# Reading a minibinder's interface with a streptococcal DUF1033 protein

The target was a DUF1033 family protein from Streptococcus.

Target sequence: MYQVINLCGDFEPWWFLDDWKEDITELQEFSTFEEAEQHFLKQWQDLQKGFPYFESRSDYLAAFWDNKELRWCEECTEDLQQYHSILLLKDYQLISEDRYNDKLSISNAEPRQPSSCRLSL

Starting minibinder: SEEEEREKTIEEVKEVLRKLPVVTEELIQSLANIVRRQPSFSREDALRGAEVLLIVGKRRKKKAEKQQ

All structures and binding outcomes described here were computed, and none was measured in an assay.

## The binder's helices and loops

The first design carried Q38D/I55L, and the prediction was reduced binding. In the parent sequence, loop residue Q38 hydrogen-bonded to the target's R57 and W14 backbone, while I55 on helix 3 rested against target F11 and L80. The variant could not be placed reliably, and the cost of either edit alone remained unknown. Neither was kept.

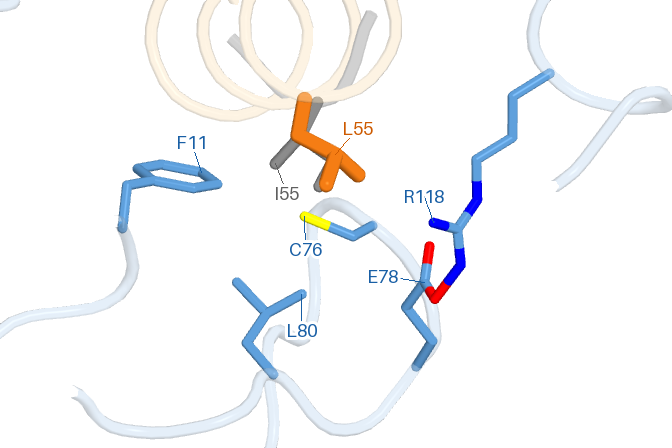
I55L near target F11 and L80, with the old side chain gray, the new one orange and target residues blue. Only one of the repeated predictions is pictured each time, with dashes for its possible hydrogen bonds; some don't hold up in repeat predictions, and the text doesn't count them.

With I34Q/E51D, predicted affinity was essentially neither gained nor lost. On helix 2, Q34 preserved the contact with target W15, adding a hydrogen bond to its backbone and packing against F16. On helix 3, the shorter D51 gave up contacts including a salt bridge to target R118, but hydrogen-bonded to S116 and the C117 backbone. These exchanges may have balanced out, and the parent sequence stayed.

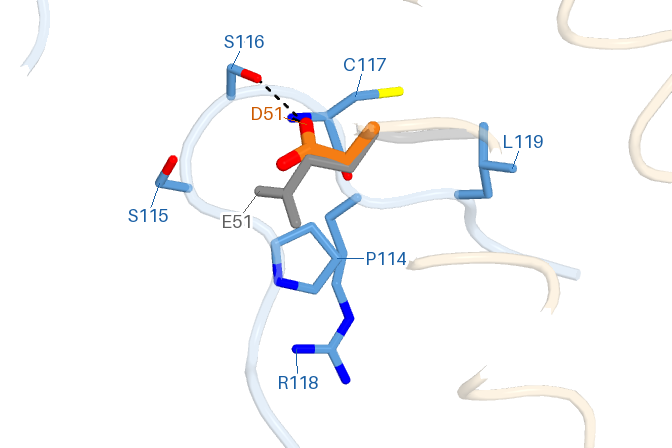
E51D beside the target stretch from P114 to L119.

With D45E/L47K in helix 3, the binder was expected to bind about as well as before. Either acid at position 45 paired with target R57 while lying near the like-charged E55. K47 exchanged leucine's contact with target P114 for one with L121, and brought a positive charge near R118. Neither edit was carried forward.

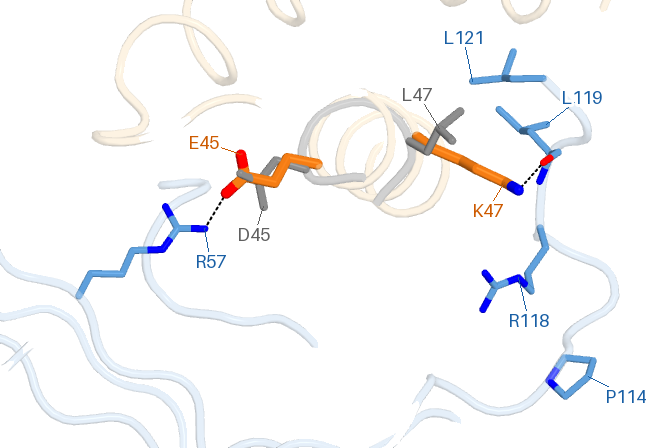
D45E/L47K with target R57, P114, R118 and L121.

The modelled outcome of L20E was an improvement in binding. The loop leucine had touched target L121, whereas glutamate found no consistent partner, and binder E51 lost its salt bridge to target R118. Binder Q38 gained packing against target W14, but the contacts did not readily explain the benefit. L20E entered the parent sequence.

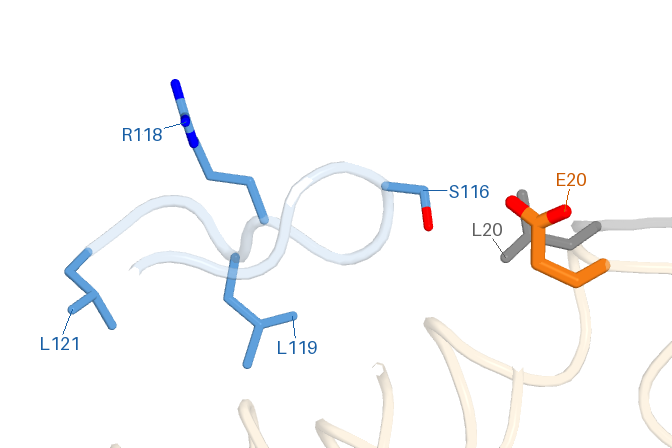
L20E near target R118, L119 and L121.

For P39I/R59I, predicted binding improved. Loop residue P39 had only grazed the target, while I39 lay against its R57, D59 and Y100. On helix 3, the binder's R59 had paired with target D10 but sat near the positive R71; I59 instead packed against target C73 and E75. Fuller packing, less repulsion or both may have helped, and both edits were kept.

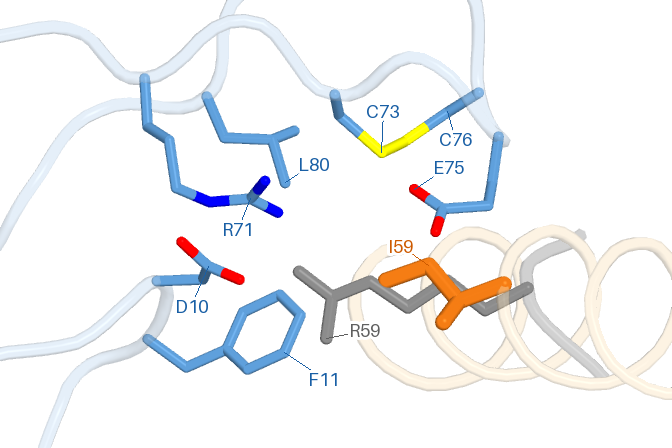
R59I among target D10, R71, C73 and E75.

## Around the target's W15, D18 and Y100

Next came S30E/V52M, for which the prediction was weaker binding. S30 on helix 2 had no regular partner, whereas E30 reached target L17 and D18, gaining a backbone hydrogen bond but setting two acids close together. On helix 3, M52 met target F11, W15 and L17, just as valine had. Repulsion or methionine's extra bulk could have been responsible, and both edits were dropped.

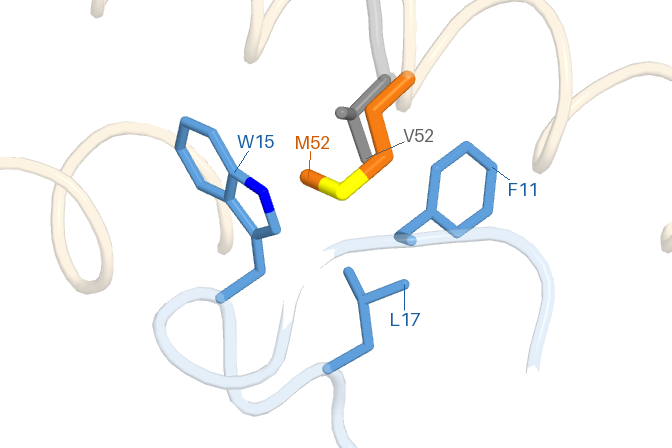
V52M against target F11, W15 and L17.

As a result of I34V/I39Q, computed affinity fell. The smaller V34 still touched target W15, but Q39 retained only Y100 among isoleucine's target partners, losing R57 and D59. Like the earlier proline, glutamine seemed to cover this patch less well, although V34 could also have contributed. The parent sequence was unchanged.

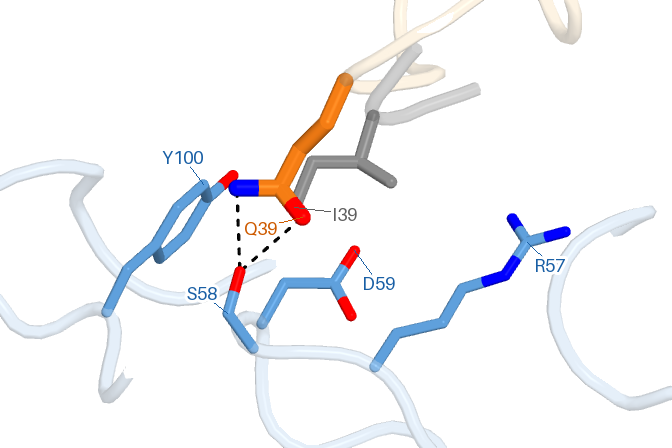
I39Q beside target R57, D59 and Y100.

With L47F/R60L in helix 3, the binder was predicted to bind far worse. In the parent sequence, L47 only brushed target L119, while R60 formed a salt bridge with target D18. Leucine could not supply that charge, and phenylalanine may have been awkward to fit, but no trustworthy complex emerged to show either effect. Both edits were discarded.

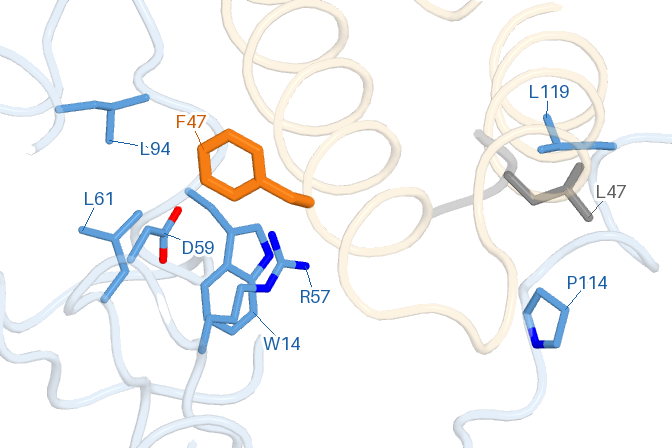
L47F laid onto the parent sequence's pose, near target W14, P114 and L119.

## The target's C-terminal tail and neighbouring contacts

The computed outcome of A50F/R60N was a loss in binding. Despite its size, F50 on helix 3 made only glancing contact with target L119, as alanine had. N60 lost the salt bridge to target D18 and found no replacement. Both designs that removed R60 had thus fared poorly, suggesting that its charge mattered, though neither isolated it. The parent sequence stood.

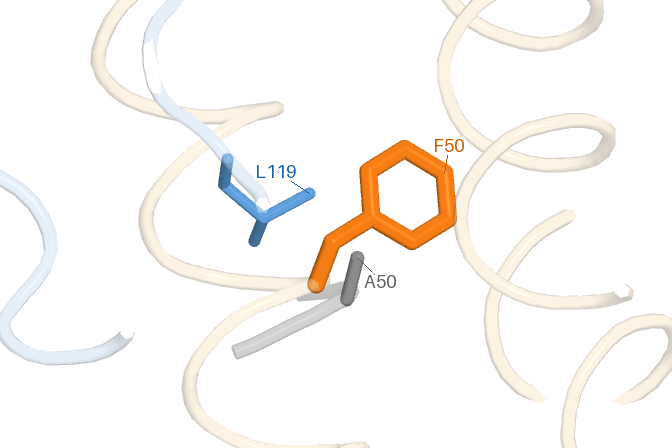
A50F beside target L119.

For L47E/A50M, predicted binding improved greatly. Both original side chains had merely skimmed target L119. E47 now formed a salt bridge with target R118, packed against S120 and L121, and hydrogen-bonded to the L121 backbone. M50 settled against target L119 and L121. An acid and a flexible hydrophobic side chain plausibly complemented the tail's arginine and leucines, though their shares could not be separated. Both joined the parent sequence.

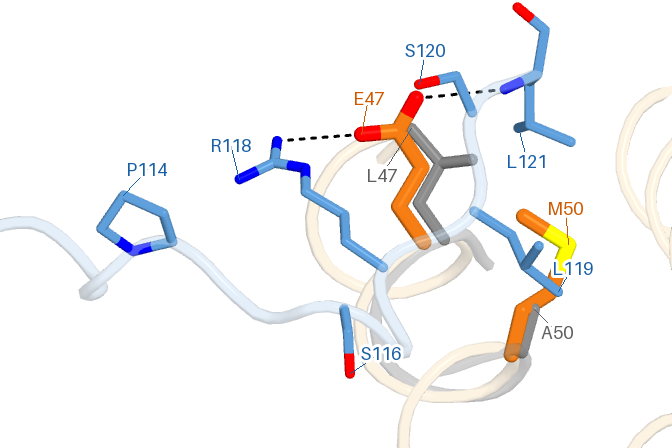
L47E/A50M along target R118, L119, S120 and L121.

The following design, R43E/E47D, drew a prediction of much weaker binding. On helix 3, E43 lost arginine's packing against target L121. D47 still touched target R118, but without the salt bridge or the hydrogen bond to L121. Aspartate, one carbon shorter than glutamate, may have offered the charge without the reach. Neither edit was retained.

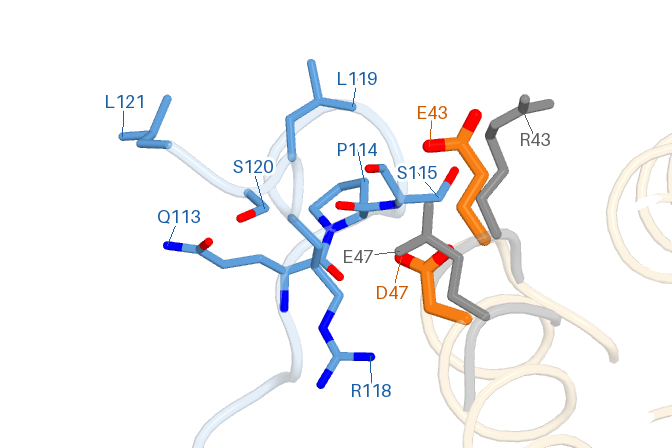
R43E/E47D near target R118, S120 and L121.

Following G49I/E51V in helix 3, expected affinity dropped sharply. G49 had scarcely met target W15, while E51 hydrogen-bonded to target S115 and lay against C117 and R118. Isoleucine might have crowded the space left by glycine, and valine's side chain could not hydrogen-bond. Without a dependable bound structure, both explanations remained tentative. The edits were set aside.

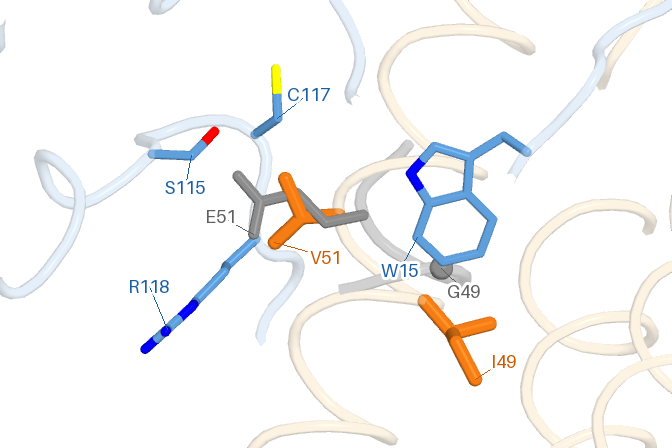
G49I/E51V with target W15, S115, C117 and R118.

Carrying M50F/E51Y, the binder was modelled as binding far worse. F50 kept target L119 but traded L121 for C117. Y51 abandoned target S115, C117 and R118 for a hydrogen bond to E78. The rigid rings may have followed the tail less well than the flexible side chains they replaced. The parent sequence remained.

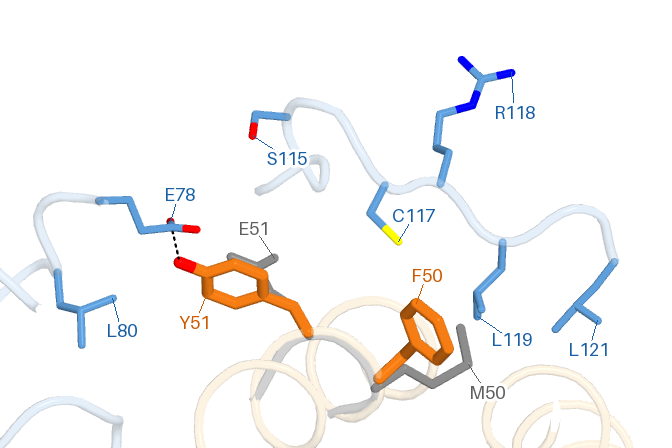
M50F/E51Y among target E78, S115, C117, L119 and L121.

## Across the interface: target W14, R118 and E75

The predicted effect of Q38V/K62H was a decline in binding. V38 lost glutamine's hydrogen bond to the target's W14 backbone, while H62, late in helix 3, touched target E75 as lysine had. The missing bond was a plausible cause, consistent with the earlier design containing Q38D, although position 38 was never edited alone. Neither edit was kept.

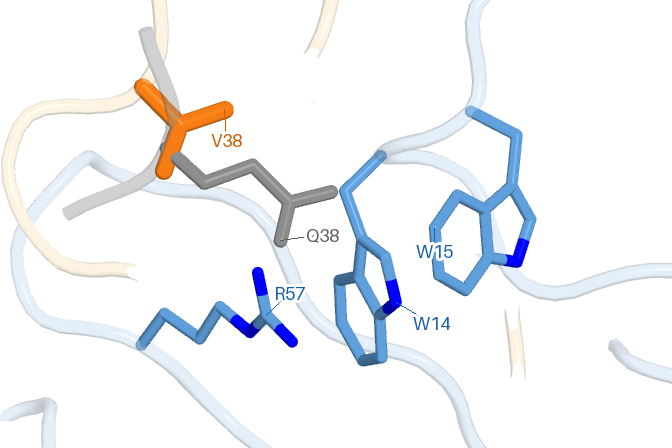
Q38V near target W14, W15 and R57.

For L17E/E47R, computed binding deteriorated severely. The binder's L17, on helix 1, had been at the fringe of target L119, and E17 made no lasting contact. R47 lost all of glutamate's interactions with the tail, perhaps repelled by target R118. The earlier K47 may have been tolerated because it displaced no salt bridge. The parent sequence was retained.

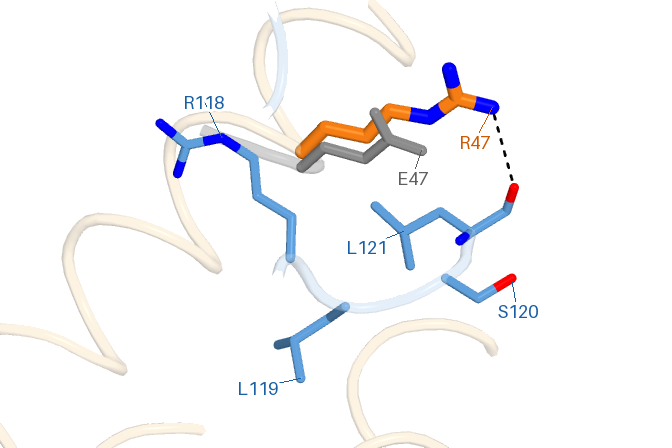
E47R beside target R118 through L121.

For K62Y, the prediction was greatly reduced binding. Lysine had rested against target E75, and the tyrosine variant yielded no credible placement. Histidine had preserved that contact, so tyrosine's larger ring may have fitted poorly, but the contacts could not establish why. The edit was not adopted.

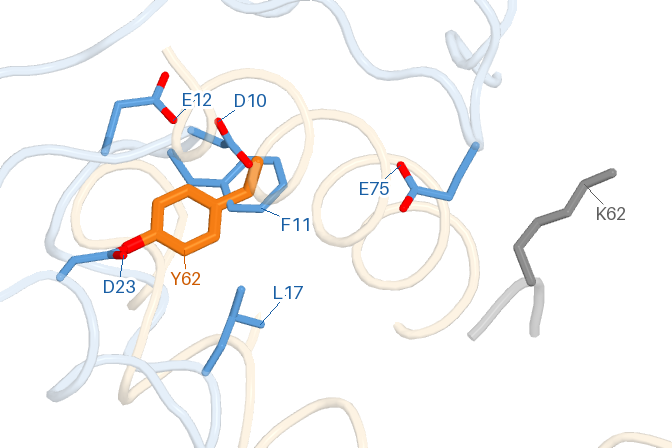
K62Y laid onto the parent sequence's pose, with target D10, F11 and E75.

## The whole interface

The best design carried L20E/P39I/L47E/A50M/R59I. It had a confidently modelled interface and was predicted to bind far better than the start.

Final sequence: SEEEEREKTIEEVKEVLRKEPVVTEELIQSLANIVRRQISFSREDAERGMEVLLIVGKIRKKKAEKQQ

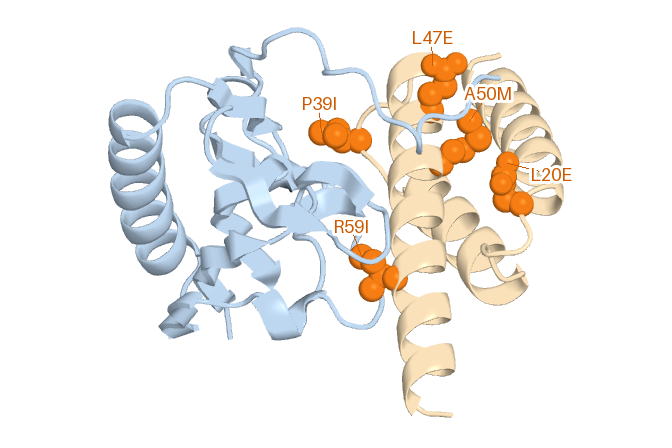
The final complex, with the target pale blue, the binder pale orange and side chains that differ from the start as orange spheres.

Along the target's tail, the predictions favored glutamate at binder position 47 to reach target R118 and L121, methionine at 50 against the target's leucines, and glutamate at 51 to bond with target S115. They also preferred glutamate to leucine at binder position 20, for unclear reasons.

Elsewhere, the favored binder used aliphatic side chains: I34, V52, I55 and V56 over the target's F11 and W15 patch, I39 against target Y100, and I59 against target C73 and E75. It kept polar partners too, with Q38 at the target's W14 backbone, R48 and R60 opposite target acids, and K62 beside target E75.

The predictions disfavored tyrosine at binder position 62, along with designs that shortened E47 or reversed its charge, put aromatic rings at 47, 50 or 51, enlarged G49, or removed Q38 or R60. Apart from K62Y, these cautions came from paired edits and so were less certain for any single position.